# Shaping a Minibinder for a TerB Family Protein

How do you grip a surface where oily groups and charges sit side by side? This site, on a TerB family tellurite resistance protein from a Rhodobiaceae bacterium, is mostly helical and mixes aromatic rings and methionine with arginines, glutamate and asparagines. A binder has to cover the nonpolar parts without stranding polar groups away from water.

Every structure here is computed, and every effect on binding is judged from those models rather than measured.

Target sequence: MIKFLNKIFSSKNSEKVEDIAKPTELQISITSLLIRAASIDDDFAILEEKKIEELVKKYFNIDDDDMLNILQEAKVRESNAVDLYSFTKVIKENLNQEERKIIIEMMWEIVAVDKNFDPYENNLVWRTAELIGISTRDRMNLKSKVIKNL

Starting binder, 88 residues: NEEIRRLIKQINKLFEEIEKLLKELEELNPKDKNLELFIDEFEFLKDSFEKAQKVKDIKRIIELFKGDKQQLKELIEEIEKEIEKEKQ

A model of the two together, with the target as the first chain:
Amino acid sequence: MIKFLNKIFSSKNSEKVEDIAKPTELQISITSLLIRAASIDDDFAILEEKKIEELVKKYFNIDDDDMLNILQEAKVRESNAVDLYSFTKVIKENLNQEERKIIIEMMWEIVAVDKNFDPYENNLVWRTAELIGISTRDRMNLKSKVIKNL
Amino acid sequence: NEEIRRLIKQINKLFEEIEKLLKELEELNPKDKNLELFIDEFEFLKDSFEKAQKVKDIKRIIELFKGDKQQLKELIEEIEKEIEKEKQ
Repeated sequence: MIKFLNKIFSSKNSEKVEDIAKPTELQISITSLLIRAASIDDDFAILEEKKIEELVKKYFNIDDDDMLNILQEAKVRESNAVDLYSFTKVIKENLNQEERKIIIEMMWEIVAVDKNFDPYENNLVWRTAELIGISTRDRMNLKSKVIKNL
Repeated sequence: NEEIRRLIKQINKLFEEIEKLLKELEELNPKDKNLELFIDEFEFLKDSFEKAQKVKDIKRIIELFKGDKQQLKELIEEIEKEIEKEKQ
């Protein structure tokens, strides 16, 4: 897997060297969205949190300390959010079509942790895909890809 | 009770509409992997409806069926556009 999201972070969103460890809005928005997917119908379980950490660390190529900072801020942002728009707006404005498909794939991987695709989770992924401009066909093909890899 | 009867009538109509759309999708591309995924979700939602006891839960399930209906329409439209492009 190529880590193109990390490249975007380092080249486009860098403002000052002194704050390089500070979570970006993109990192927070993506992580908050994954937390929402993990918690839509039940409590945010340890297995789902570990999967979120794995996915985010892999795609952003960050260490455990940075991941902890991102996760702490994202939990607060997700708990205070009334809808998805604040997160999906950041994603749509900062990622291209192929990068947005990776975000949808990550959501499906979170949903798949217990190997059940709860309809409420499916609906969340659908609404997210609409907000970030991913077609129904692409969203469903990504679901099939994730199911195949279980 | 009267509200529940109205909701059941609404769900039965959605069942018929979704079954029609699933049949249409099958006719367009019977090997489409997305067909199986929609059938699985439809059956899960029907089972959830049979187990639902509260008006709140029934209303939420109805919104999920409406979502499935819309997603099926979108998929069918996308496939039809793809077929049209292949003729050109």

Each step makes a substitution in the template, the best design so far, and is compared with it. Residues numbered above 100 belong to the target, and the rest to the binder.

## 1. Gln71 to Met

Is Gln71 to Met likely to make the binder stickier toward the target?

Prediction: No, likely far less sticky. On binder helix 3, Gln71 rests against the target's Trp126 and hydrogen bonds to Arg139. Methionine is similar in length but lacks the amide, and the variant finds no reliable docking position. Losing that hydrogen bond is a plausible cause.

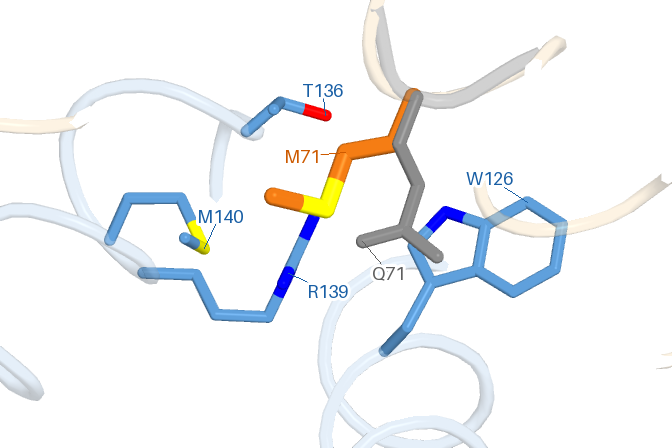
Gln71 (gray) to Met (orange), overlaid on the template's pose, with target Trp126, Thr136, Arg139 and Met140 in blue. Throughout, dashed lines are the polar contacts of just the one model drawn; the description keeps to bonds found in a majority of the models.

## 2. Glu41 to Thr

Is Glu41 to Thr predicted to strengthen binding?

Prediction: No, binding gets weaker. Glu41 reaches from helix 2 to the target's Asn122. Threonine is shorter, uncharged and less comfortable in a helix, and any of these could matter. The modelled complex is too uncertain to say which.

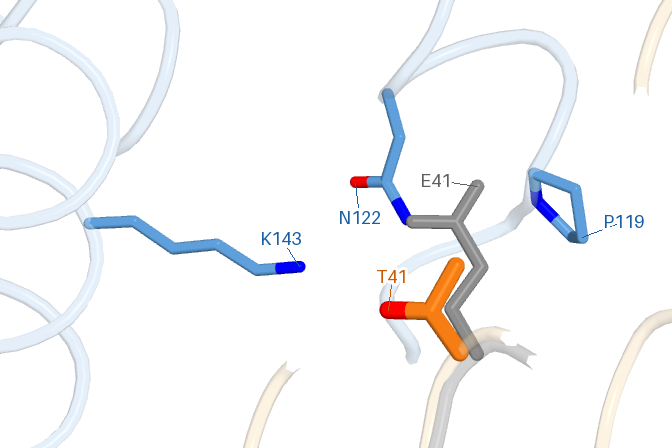
Glu41 to Thr, overlaid on the template's pose, with target Pro119, Asn122 and Lys143.

## 3. Glu74 to Gln

What happens to predicted affinity when Glu74 becomes Gln?

Prediction: Affinity rises. Glu74, on helix 3, hydrogen bonds to the target's Thr136 but sits close to Glu130, another negative charge. Glutamine keeps the Thr136 bond and adds bonds to Trp126 and Glu130. A neutral amide both donates and accepts hydrogen bonds, so it appears to turn a repelling neighbour into a partner. Gln74 joins the template.

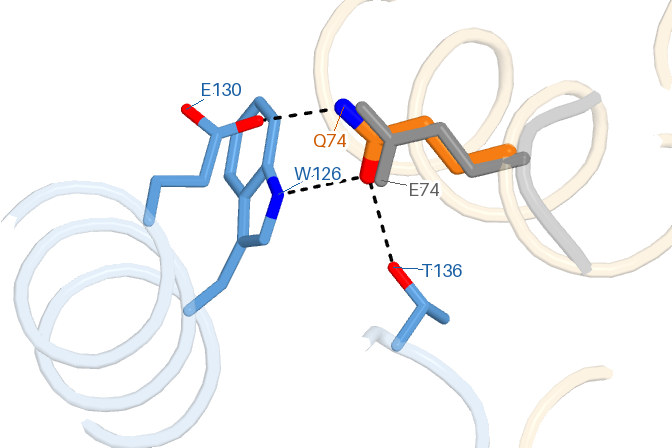
Glu74 to Gln, with target Trp126, Glu130 and Thr136.

## 4. Val55 to Ile

What is Val55 to Ile expected to do to binding?

Prediction: It leaves binding about unchanged. Neither side chain makes lasting contact with the target from this binder loop, so the extra carbon probably has nothing to grip. The template keeps valine.

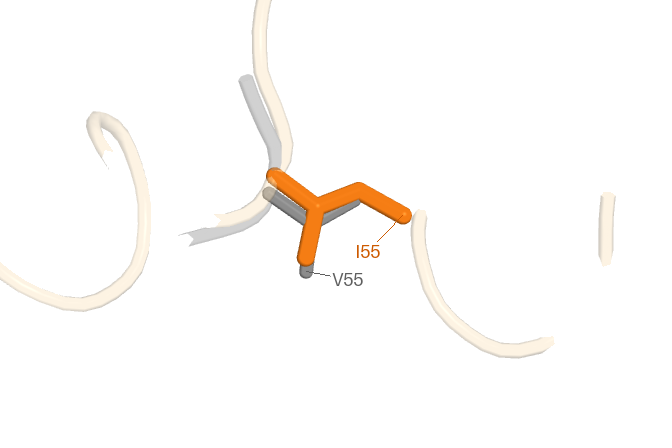
Val55 to Ile, with no target residue close enough to draw.

## 5. Gln71 to Met, alongside Gln74

What's Gln71 to Met likely to do to binding now that Gln74 is present?

Prediction: Likely diminish it greatly. Gln71 still touches the target's Trp126 and bonds to Arg139 in this template, and methionine again leaves the docking uncertain. The new hydrogen bonds a helical turn away do not seem to compensate.

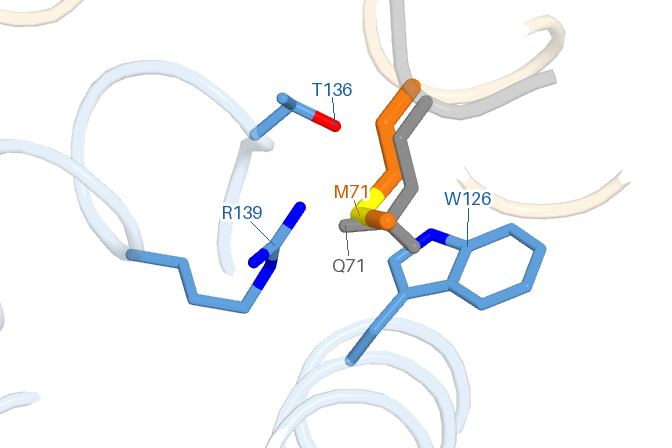
Gln71 to Met, with target Trp126, Thr136 and Arg139.

## 6. Glu63 to Phe

Is Glu63 to Phe likely to make the binder stickier?

Prediction: Yes, likely much stickier. Glu63, on helix 3, has no persistent partner on the target, whereas phenylalanine lies against Asn123. A bulky, uncharged side chain presumably covers surface that glutamate leaves open. The gain comes even though binder Glu41 loses touch with Asn122. Phe63 is carried forward with Gln74.

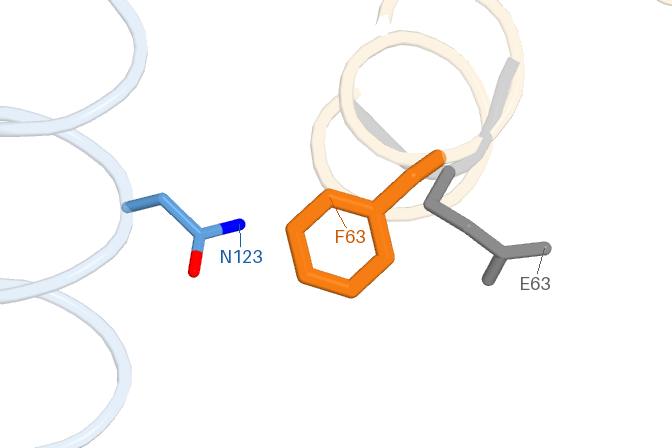
Glu63 to Phe, with target Asn123.

## 7. Gln71 to Arg

Is Gln71 to Arg expected to strengthen binding?

Prediction: No, binding gets much weaker, and the model cannot place the binder with confidence. Arginine is polar, but it cannot accept a hydrogen bond from the target's Arg139 as glutamine does, and it would bring a like charge close by. Polarity alone seems insufficient here.

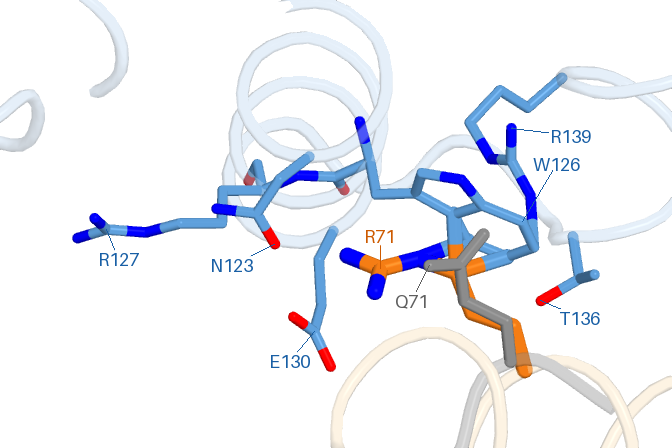
Gln71 to Arg, with target Asn123, Trp126, Arg127, Glu130, Thr136 and Arg139.

## 8. Glu78 to Gln

What happens to predicted affinity when Glu78 becomes Gln?

Prediction: Affinity falls sharply. Glu78, on helix 3, touches the target's Ser135 and Thr136 and hydrogen bonds to the backbone of Thr136 and Arg137. With glutamine, no dependable pose emerges. Backbone NH groups at the start of a helix welcome a carboxylate, which may explain why the same swap fares so differently at positions 74 and 78.

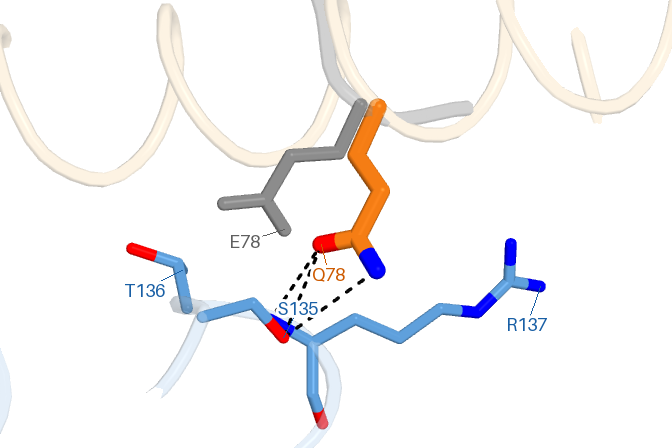
Glu78 to Gln, with target Ser135, Thr136 and Arg137.

## 9. Gln71 to Phe

What is Gln71 to Phe expected to do to binding?

Prediction: It severely impairs binding. A ring might seem a natural neighbour for the target's Trp126, yet the binder's placement becomes unreliable. Like methionine and arginine, phenylalanine cannot reproduce glutamine's bond to Arg139, which suggests a need for a modestly sized acceptor.

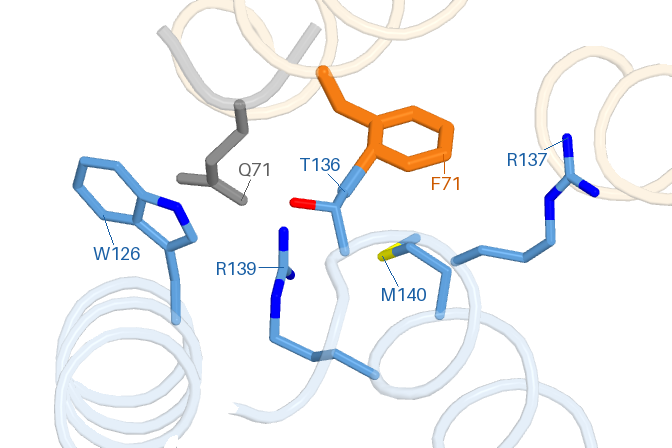
Gln71 to Phe, with target Trp126, Thr136, Arg137, Arg139 and Met140.

## 10. Leu75 to Ile

What's Leu75 to Ile likely to do to binding?

Prediction: Likely diminish it greatly. Leu75, on helix 3, nestles against the target's Thr136 and Arg137, while the isoleucine variant has no trustworthy pose. Isoleucine has the same atoms but branches nearer the backbone, so shape or helix preference probably matters beyond greasiness.

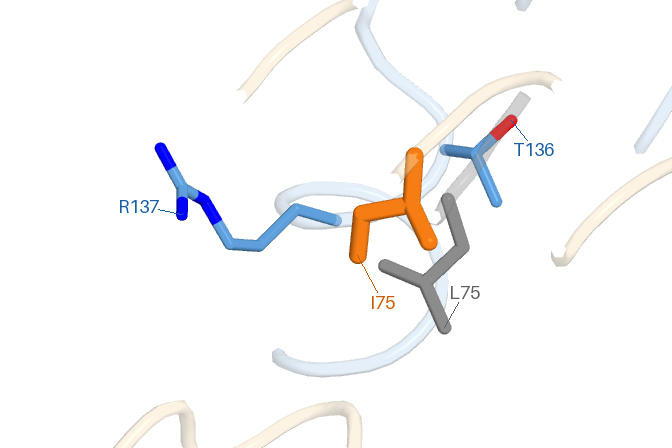
Leu75 to Ile, with target Thr136 and Arg137.

## 11. Gln70 to His

Is Gln70 to His likely to make the binder stickier?

Prediction: No, likely far less sticky. Both side chains lean on the target's Trp126 from helix 3. Elsewhere, binder Glu41 regains Asn122 and Leu75 loses Thr136. These small rearrangements do not explain so large a drop.

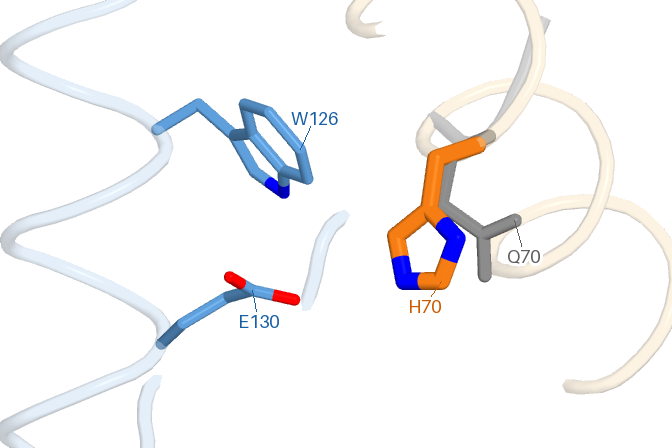
Gln70 to His, with target Trp126 and Glu130.

## 12. Leu37 to Lys

Is Leu37 to Lys predicted to strengthen binding?

Prediction: No, binding gets much weaker. Leu37, on helix 2, sits against the target's Met140 and Lys143. Lysine would put a charge on that nonpolar contact, next to another positive charge, which may be why the model settles on no convincing complex.

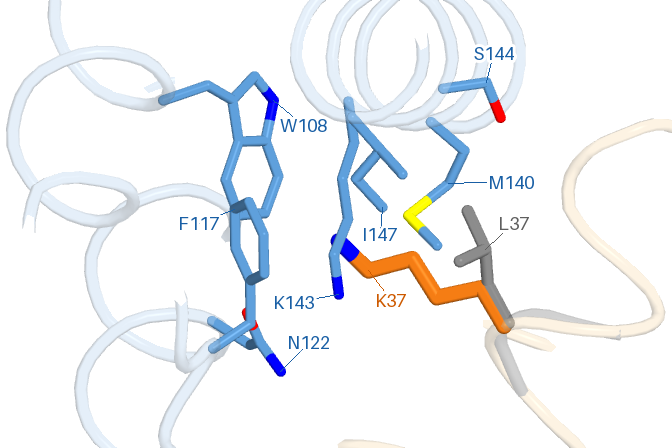
Leu37 to Lys, overlaid on the template's pose, with target Trp108, Phe117, Asn122, Met140, Lys143, Ser144 and Ile147.

## 13. Glu78 to Arg

What happens to predicted affinity when Glu78 becomes Arg?

Prediction: Affinity falls steeply, and the pose is uncertain. Arginine cannot accept hydrogen bonds from the backbone of the target's Thr136 and Arg137, and its charge would oppose Arg137. With neutral and positive replacements both faring badly, the negative charge looks important.

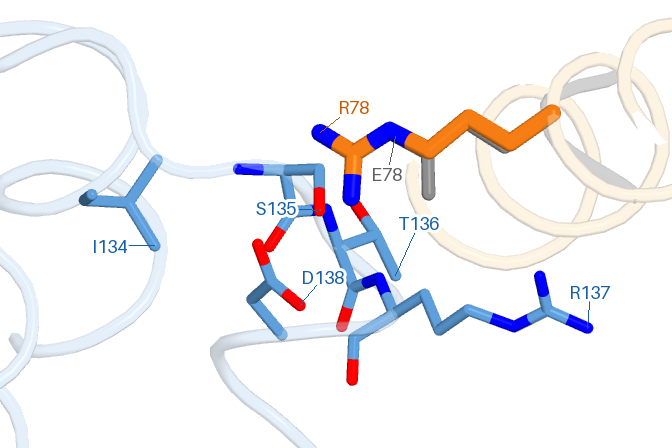
Glu78 to Arg, overlaid on the template's pose, with target Ile134, Ser135, Thr136, Arg137 and Asp138.

## 14. Phe63 to Met

What is Phe63 to Met expected to do to binding?

Prediction: It impairs binding. Methionine gives up the ring's contact with the target's Asn123 and only grazes Tyr120, although binder Glu41 recovers Asn122. A slender, flexible chain may cover this spot less well. Phe63 stays.

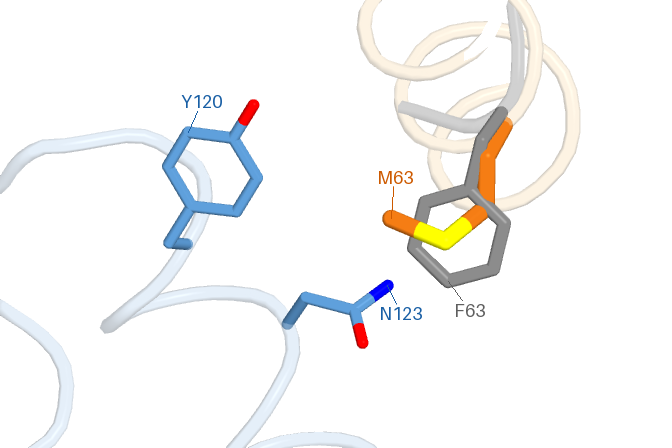
Phe63 to Met, with target Tyr120 and Asn123.

## 15. Lys59 to Asp

What's Lys59 to Asp likely to do to binding?

Prediction: Likely enhance it. Neither residue holds on to the target from this helix 3 position, but the whole pose shifts. On binder helix 2, Glu41 gains a salt bridge to the target's Arg139, Phe38 reaches Arg137, and Leu37 trades Lys143 for Asn141. Binder Asn34 lets go of Met140 and Asn141.

The benefit seems indirect, and the contacts do not reveal why reversing this charge moves the binder. Asp59 joins the template.

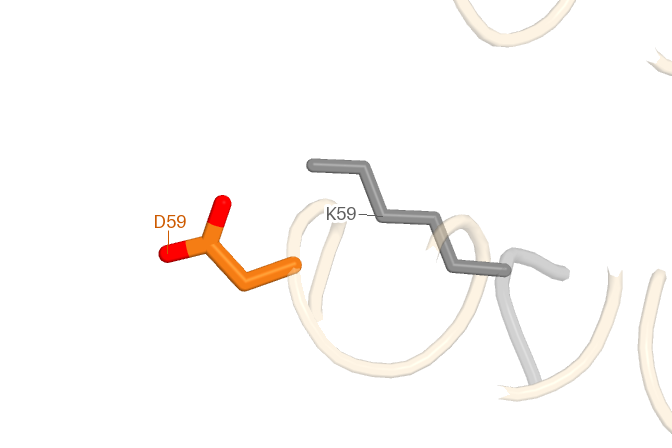
Lys59 to Asp, with the old binder laid onto the new pose and no target residue close enough to draw.

## 16. Phe63 to Leu

Is Phe63 to Leu likely to make the binder stickier?

Prediction: No, likely about the same. In the shifted pose, Phe63 meets the target's Asn123 and Arg127, while leucine just brushes Tyr120 and Asn123. The contacts do not explain why leucine holds up when methionine did not, though the templates differ. An aromatic ring appears not to be essential. The template keeps Phe63.

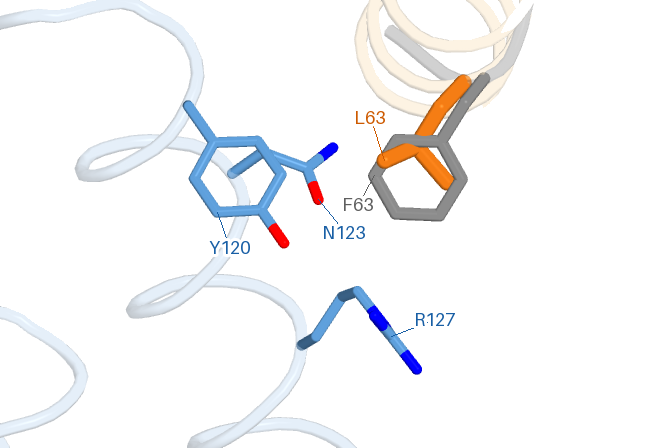
Phe63 to Leu, with target Tyr120, Asn123 and Arg127.

## 17. Phe38 to Glu

Is Phe38 to Glu expected to strengthen binding?

Prediction: No, binding gets much weaker. Phe38, on helix 2, covers the target's Arg137 and Met140. Glutamate could in principle pair with that arginine, but it makes no sustained contact. Binder Phe44 also loses Ile147, Lys51 loses its bond to the Asn116 backbone, and Gln74 loses its bond to Arg139. The ring seems to help seat the wider interface.

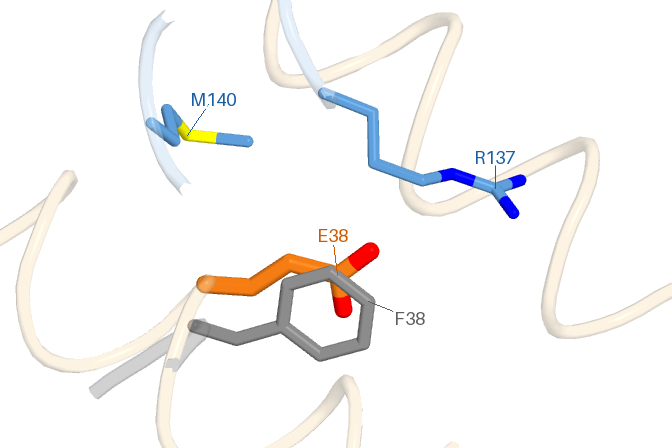
Phe38 to Glu, with target Arg137 and Met140.

## What this target wants

The best design carries Glu74 to Gln, Glu63 to Phe and Lys59 to Asp. It is predicted to bind far better than the starting binder, with a confidently modelled interface.

Final binder: NEEIRRLIKQINKLFEEIEKLLKELEELNPKDKNLELFIDEFEFLKDSFEKAQKVKDIDRIIFLFKGDKQQLKQLIEEIEKEIEKEKQ

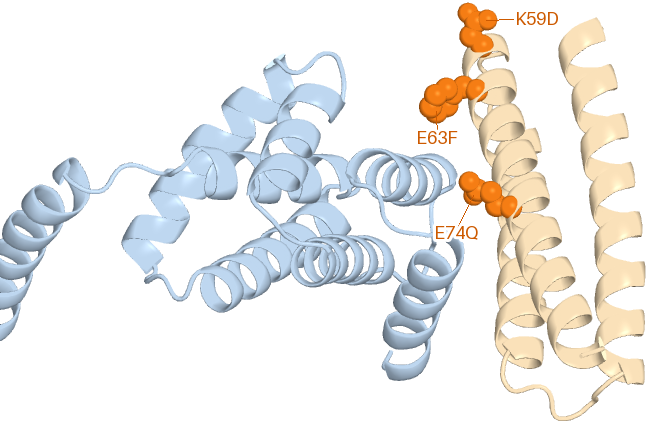
The final complex, with the target pale blue, the binder pale orange and the side chains that differ from the start as orange spheres.

On binder helix 2, the predictions favor nonpolar Leu37 and Phe38 over the target's Met140, and glutamate at 41, which ends up paired with Arg139 and Lys143. Binder Phe44 spans a patch including Trp108, Phe117 and Ile147, though it was never varied.

On helix 3, they favor phenylalanine or leucine at 63 near the target's Asn123, leucine at 75, and glutamines at 70, 71 and 74 around Trp126. Gln74 offers a neutral amide to Glu130 and holds Arg139 in the final pose, where Gln71 no longer does. Binder Glu78 and the untested Glu82 supply negative charge for Arg137. Aspartate at 59 is favored without directly engaging the target.

The predictions argue against putting an acid beside the target's Glu130, adding charge to the binder's contacts with Met140, or removing the carboxylate at 78. Even mild-looking swaps, such as isoleucine at 75 or histidine at 70, are predicted to be costly, so each side chain needs to suit its neighbours in shape as well as chemistry.